# Editing a nanobody against a bacterial UPF0033 protein

The target is a small bacterial protein containing a UPF0033 domain. The site is one face of a helix, together with the loop and strand that precede it. The binder is a nanobody, whose variable loops are called CDR1, CDR2 and CDR3.

Target sequence: MKVDRELDLRGEVCPFTFVKSKLIIEQMNIGEVLKVILDYYPSVENVPKSMKEEYQEVLAVKQIGENLWEVYIRKAR

Starting nanobody: QVQLVESGGGLVQAGGSLRLSCAASGRIDPDLVIGWFRQAPGKERDIVAAILLGGSSTYYADSVKGRFTISRDNAKNTVYLQMNSLKPEDTAVYYCNADDPDRRSRRDPLSWGQGTQVTVSS

Predicted complex (target, then binder):
Amino acid sequence: MKVDRELDLRGEVCPFTFVKSKLIIEQMNIGEVLKVILDYYPSVENVPKSMKEEYQEVLAVKQIGENLWEVYIRKAR
Amino acid sequence: QVQLVESGGGLVQAGGSLRLSCAASGRIDPDLVIGWFRQAPGKERDIVAAILLGGSSTYYADSVKGRFTISRDNAKNTVYLQMNSLKPEDTAVYYCNADDPDRRSRRDPLSWGQGTQVTVSS
Repeated sequence: MKVDRELDLRGEVCPFTFVKSKLIIEQMNIGEVLKVILDYYPSVENVPKSMKEEYQEVLAVKQIGENLWEVYIRKAR
Repeated sequence: QVQLVESGGGLVQAGGSLRLSCAASGRIDPDLVIGWFRQAPGKERDIVAAILLGGSSTYYADSVKGRFTISRDNAKNTVYLQMNSLKPEDTAVYYCNADDPDRRSRRDPLSWGQGTQVTVSS
């Protein structure tokens, strides 16, 4: 999957994980993909949910290790 | 890593205004997001507003939209929170913090400063 921007949010908690993801994706072009790296389980639920509420497309949520996830979001709007 | 210092709190009557300052120093990345948070006694710390330093993007909690404005002065490396139409429920200790990966995790209590007290009286 092509990734246009990567955010490493390990060590962050809700709601800052969502807020930074939102502020960064707003700078991106429609069709571009943001990859977000998370190590805080409540953000793995909150970030995809909140991005859908912002009318963005959540492409994948992948667990890549113990307490380590990647979330892929396409800027749709 | 970035260092942040809050100031500007005080006692104000309802309907009044205050301006809080978050002075930033050290390494300041254009992708850095600086946020204002507040915590009233017995409550969880909540986000109030945030700003992306390298852009114009801002975020406001619903409870403060239209009343609070976050801004920055690039020459002073300072982020401001202008608080207007203050209400007693805005009473809290206000903190600024950043999403700098070189700082202590926001999960660590030591990543938070002393804050600045805002008290809004009736």

Residues are numbered sequentially along each chain, not by an antibody scheme. All structures and effects on binding are computed estimates, untested by experiment. Each mutant is built on the best design so far and compared with it.

## CDR3 and the target's loop

What happens with G54S and R106F? Gly54, in CDR2, grazes the target's Gln27, while Arg106, in CDR3, forms a salt bridge with the target's Glu12 and a backbone hydrogen bond with its Gly11. Predicted binding is stronger, and both edits are carried forward. Ser54 still only grazes Gln27, but Phe106 rests on the target's Val13, Pro15 and Phe16. Covering this nonpolar patch may help, although neighboring CDR3 contacts also rearrange and neither edit is tested alone.

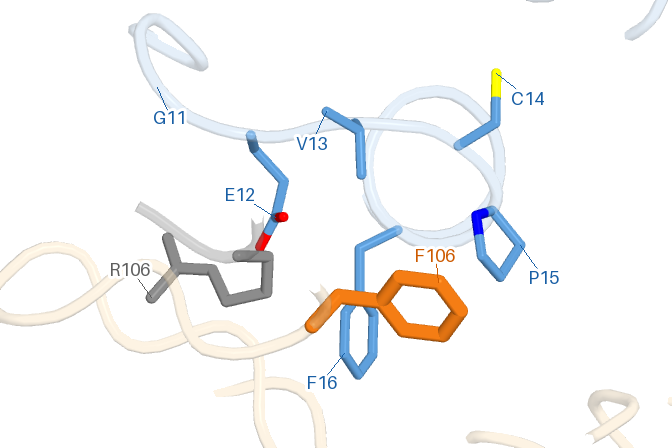
R106F beside target residues Gly11 to Phe16, with the old side chain in gray, the new one in orange and the target's residues in blue. Here and below, any dashes link polar atoms that lie close in one sampled model; the text goes by what most predictions agree on, which may be fewer bonds.

How does the design respond to T58I and D99K? Thr58, in CDR2, brushes the target's Lys22, Leu23 and Glu26. Asp99, in CDR3, lies against the target's Glu12 and Phe16 and forms a salt bridge with its Lys20. The pair is predicted to weaken binding greatly. Ile58 hardly reaches Leu23, and Lys99 lies against Gly11 and Glu12, holding Lys20 only through a backbone hydrogen bond. Losing the salt bridge is a plausible cause, though T58I may contribute.

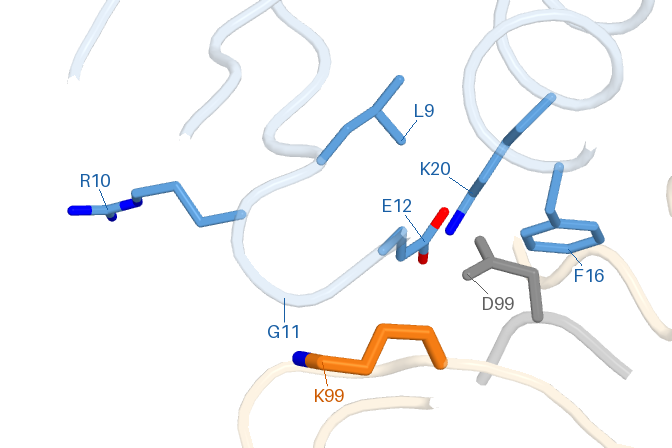
D99K with the target's Gly11, Glu12, Phe16 and Lys20.

What about I34M together with R107E? Ile34, in CDR1, has no lasting contact with the target, and Arg107, in CDR3, leans on the target's Val13. This mutant is computed to be highly unfavorable. Neither new residue holds a contact, and the binder's Phe106 leaves the target's Phe16. The charge reversal may unsettle CDR3, or methionine may disturb the nanobody's own packing.

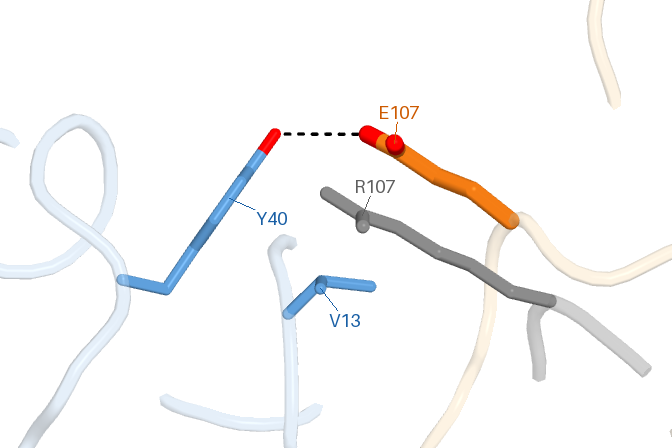
R107E with the target's Val13 and Tyr40.

## CDR3 along the helix and strand

What does P101I do? Pro101, in CDR3, makes only glancing contact with the target's Lys20. The edit is predicted to boost binding, and this mutant becomes the best design so far. Ile101 nestles against the target's Lys20, Leu23 and Ile24, and the binder's Asp100 gains a backbone hydrogen bond to Lys20, while CDR1 gives up its contacts with that lysine. A branched hydrocarbon side chain probably suits the two nonpolar residues and the lysine's long stem, and removing proline may also free the backbone.

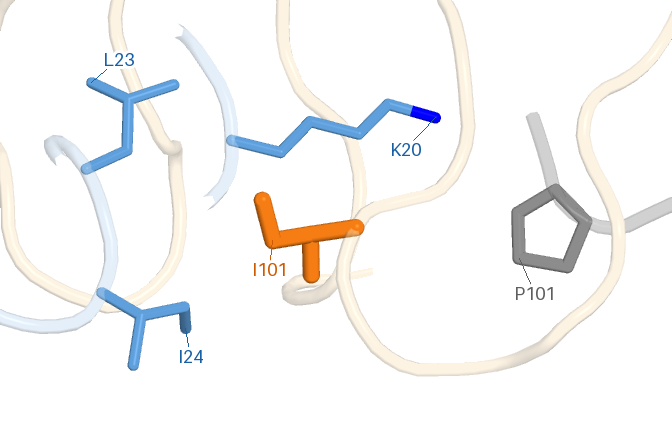
P101I with the target's Lys20, Leu23 and Ile24, the old binder laid onto the new pose.

How does D102N fare? Asp102, in CDR3, just reaches Leu7 on the target's strand. The edit is predicted to be harmless but no help, and it is not kept. Asn102 skims the target's Leu7 and Asp8, and the binder's Arg103 comes near the like-charged target Arg10. With so little contact, the charge at position 102 seems to matter little in this design.

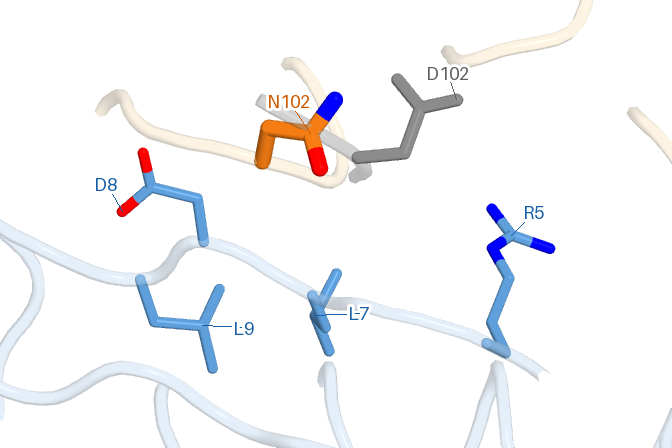
D102N with the target's Arg5, Leu7, Asp8 and Leu9.

What follows from D99G and I101L? Asp99 pairs with the target's Lys20 despite sitting near its Glu12, and Ile101 covers the target's Lys20, Leu23 and Ile24. Predicted binding is much weaker. Leu101 keeps the same partners, but Gly99 has none, and the binder's Leu52 slips off Leu23. Suspicion again falls on the missing salt bridge, though leucine's different shape could also count.

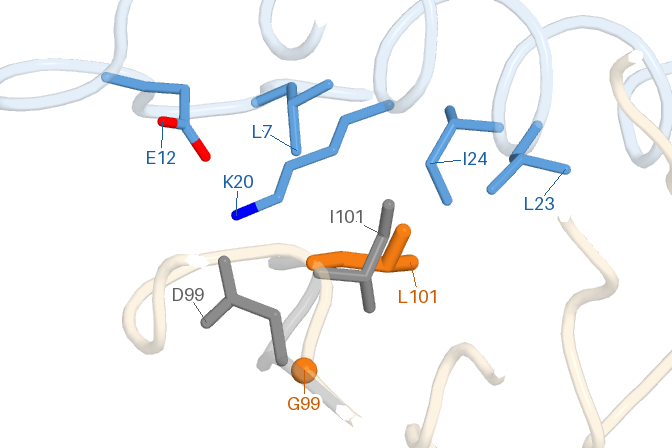
I101L and D99G with the target's Glu12, Lys20, Leu23 and Ile24.

What comes of R104W? Arg104, in CDR3, lightly touches the target's Gly11. The edit is predicted to diminish binding, even though Trp104 lies more fully against Gly11. The contacts do not explain this, but a positive charge may be useful near the target's acidic Asp8 and Glu12.

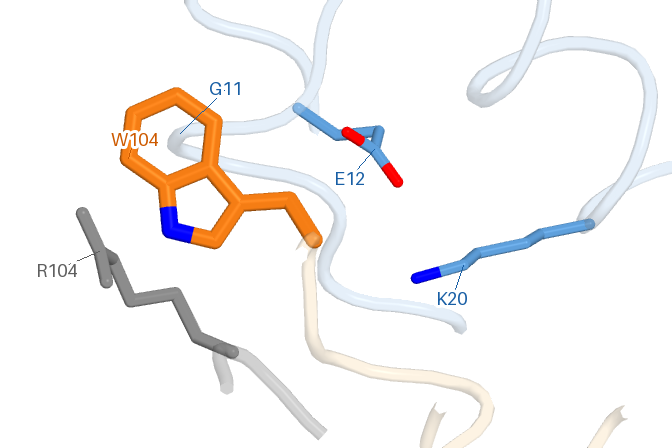
R104W with the target's Gly11, Glu12 and Lys20, the old binder laid onto the new pose.

## CDR2 and CDR3 across the helix

What if Y59S accompanies R104W? Tyr59, in CDR2, spreads over the target's Phe18, Val19 and Lys22, while Arg104 skims its Gly11. The combination is computed to be unfavorable. Ser59 retains only Lys22, and Trp104 merely brushes the target's Arg10. Serine covers less nonpolar surface, but R104W is unfavorable by itself, so the cost of Y59S is uncertain.

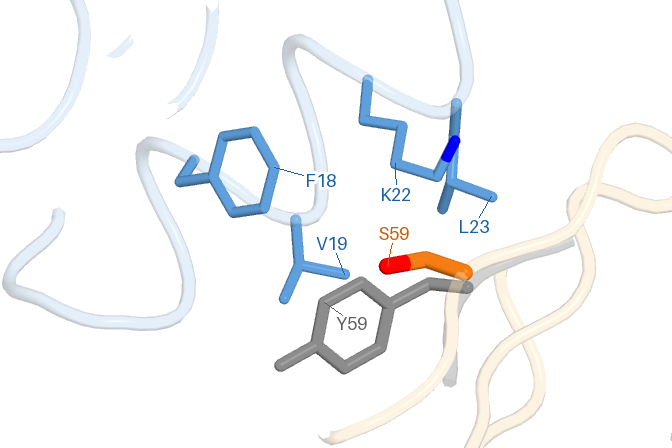
Y59S with the target's Phe18, Val19, Lys22 and Leu23.

Where do D99Q and I101Y lead? Asp99 holds its salt bridge to the target's Lys20, and Ile101 sits on that lysine and the target's Leu23 and Ile24. A large drop in binding is predicted. Gln99 offers Lys20 only a neutral hydrogen bond. Tyr101 keeps Ile24 but turns toward the target's Leu7 and hydrogen bonds to its Arg5, and the binder's Asp100 loses its bond to Lys20. Both the lost charge and the bulky ring may loosen the hold on the helix.

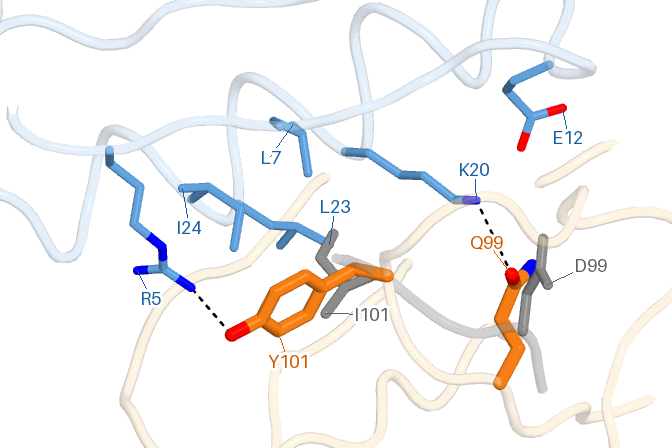
I101Y and D99Q with the target's Arg5, Leu7, Lys20 and Ile24.

How do S57N and D102Y play out? Ser57, in CDR2, rests on the target's Leu23 and hydrogen bonds to that residue's backbone and to Gln27. Asp102 grazes the target's Leu7. Together the edits are predicted to be harmful. Asn57 keeps both hydrogen bonds but rests on Gln27 instead of Leu23, and Tyr102 lies on Leu7. The larger residues may fit less comfortably, but the contacts show no clear cause.

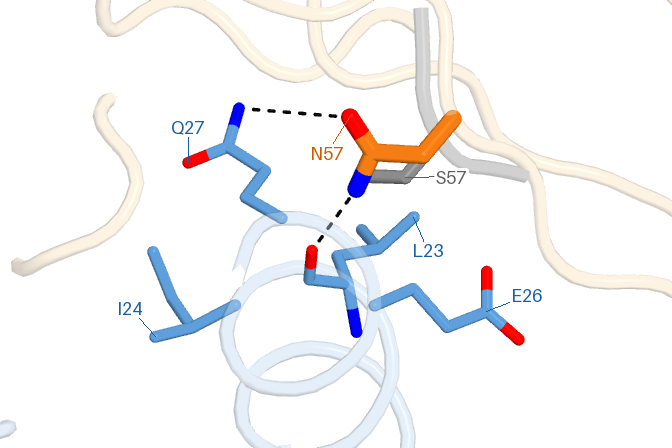
S57N with the target's Leu23, Ile24, Glu26 and Gln27.

What is the effect of G55Q? Gly55, in CDR2, sits at the fringe of the target's Gln27. Predicted binding is weaker. Gln55 presses against Gln27, and the binder's Ser57 loses its hydrogen bond to that residue. The added side chain may disrupt this bond, or the loop may need glycine's flexibility.

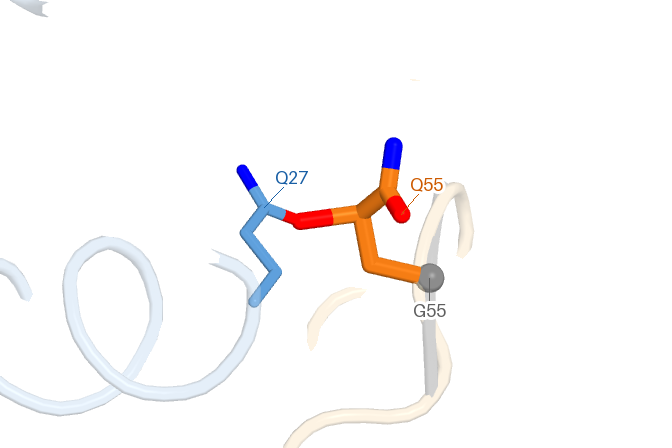
G55Q with the target's Gln27.

What results from Y59E and I101V? Tyr59 covers the target's Phe18, Val19 and Lys22, and Ile101 covers its Lys20, Leu23 and Ile24. These edits are predicted to diminish binding sharply. Glu59 forms a salt bridge with Lys22 but abandons Phe18 and Val19, while Val101 touches the target's Leu7 and Ile24 and lets go of Lys20 and Leu23. The new charge pair apparently cannot repay the packing lost at the two positions.

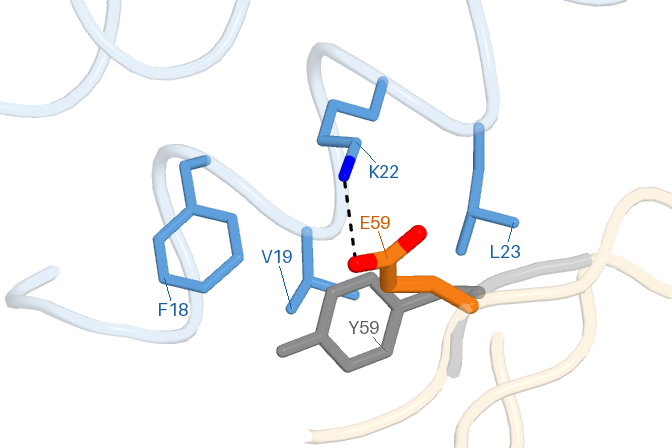
Y59E with the target's Phe18, Val19, Lys22 and Leu23.

What do L52N and R104E bring? Leu52, in CDR2, lies on the target's Leu23 and Gln27, and Arg104 skims its Gly11. The mutant is predicted to be very harmful to binding. Asn52 scarcely meets either partner, Glu104 has no steady one, and the pose shifts, taking the binder's Asp100 and Ile101 away from the target's Lys20. A polar residue probably suits Leu23 poorly, and the target's acidic residues may repel glutamate, but the two effects cannot be separated.

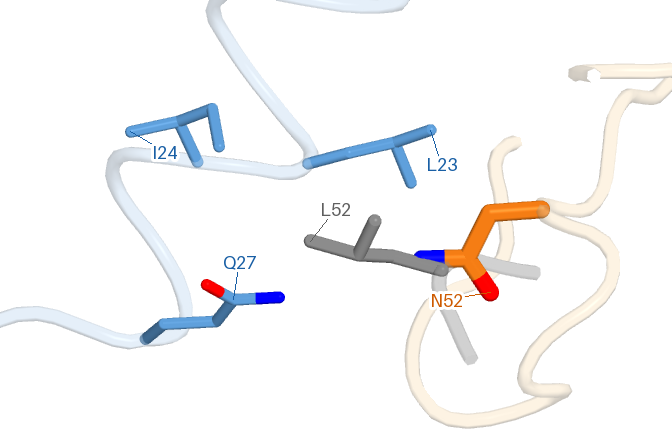
L52N with the target's Leu23, Ile24 and Gln27.

How does Y59M with R103K compare? Tyr59 spans the target's Phe18, Val19 and Lys22, whereas Arg103, in CDR3, has no stable partner. The pair is predicted to weaken binding. Met59 keeps Val19 and Lys22 but misses Phe18, and Lys103 brushes the target's Asp8 and Arg10. Serine, glutamate and methionine all lose Phe18, which suggests that tyrosine's broad ring matters, though each comes with a second edit.

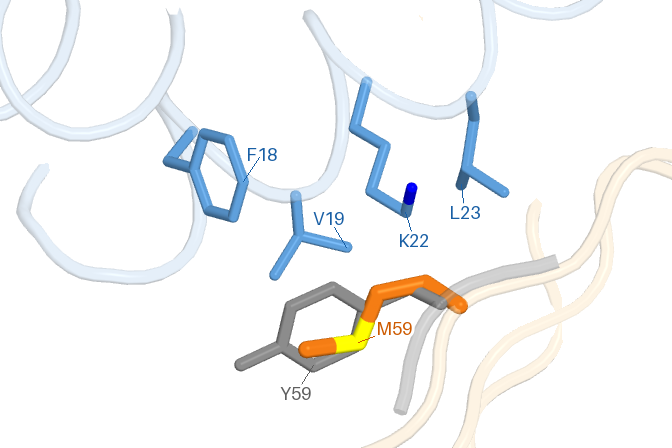
Y59M with the target's Phe18, Val19, Lys22 and Leu23.

## The edges of the site

What happens with D100N and F106R? In CDR3, Asp100 makes a backbone hydrogen bond with the target's Lys20, and Phe106 rests on its Phe16. The pair is computed to be favorable, and both edits are carried forward. Asn100 keeps the bond, and the restored Arg106 only skims the target's Arg10 and Gly11. The binder's Asp102 now lies against the target's Asp8, and Arg103 forms a backbone hydrogen bond with it. A more positive CDR3 may settle better on this acidic strand. Neither edit can claim the gain alone, but Phe106 appears dispensable here.

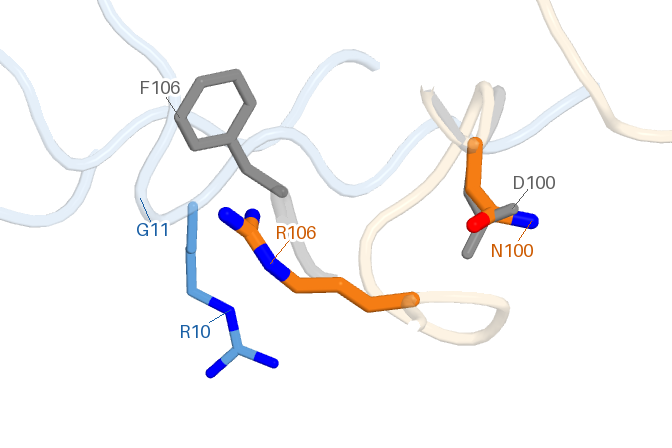
F106R and D100N with the target's Arg10 and Gly11, the old binder laid onto the new pose.

What does S57K do? Ser57 fits against the target's Leu23 and Gln27, hydrogen bonding to both. Predicted binding is weaker. Lys57 lies along the target's Glu26 and Gln27 without either bond, and the binder's framework Lys65 loses a salt bridge with the target's Glu54. Like asparagine earlier, lysine gives up the packing on Leu23, so this spot probably suits a small side chain.

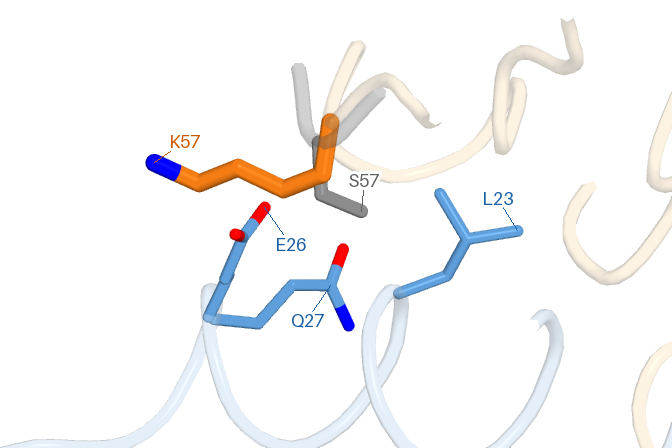
S57K with the target's Leu23, Glu26 and Gln27.

## What this target wants

The best design overall differs from the start by G54S, D100N and P101I, with position 106 back to arginine. Its predicted binding is much stronger than the starting nanobody's, and its modeled interface is confident.

Final nanobody: QVQLVESGGGLVQAGGSLRLSCAASGRIDPDLVIGWFRQAPGKERDIVAAILLSGSSTYYADSVKGRFTISRDNAKNTVYLQMNSLKPEDTAVYYCNADNIDRRSRRDPLSWGQGTQVTVSS

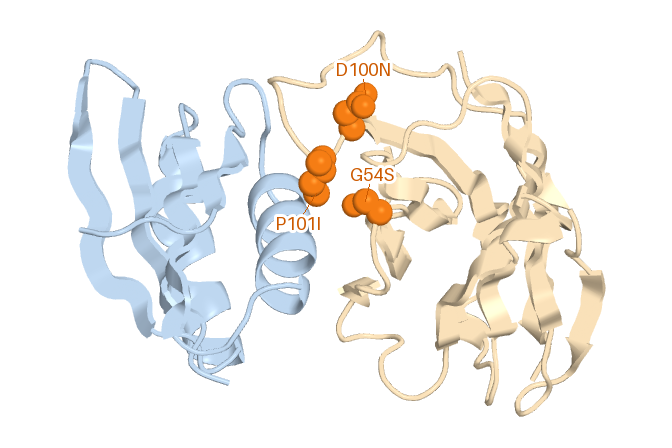
The whole final complex, with the target in pale blue, the binder in pale orange and the side chains that differ from the start as orange spheres.

The predictions favor nonpolar cover along the target's helix. The clearest case is the binder's Ile101, on the target's Lys20, Leu23 and Ile24. The binder's Val33 and Leu52 also cover Leu23, its aromatic Tyr59 spans Phe18, Val19, Lys22 and Leu23, and its framework Phe37 and Ile47 meet Phe16.

Around that core, they favor an acidic binder residue at 99 for the target's Lys20, a small hydrogen-bonding serine at 57 for Leu23 and Gln27, and glycine at 55. Along the target's strand, the binder's Arg103 bonds to the backbone of Asp8, and its Arg104 forms a salt bridge with Glu6.

The predictions argue against larger side chains at binder positions 55 and 57, and against tryptophan at 104. On the less certain evidence of paired edits, they also discourage replacing Asp99, Tyr59 or Ile101, making Leu52 polar, and putting glutamate at 104 or 107.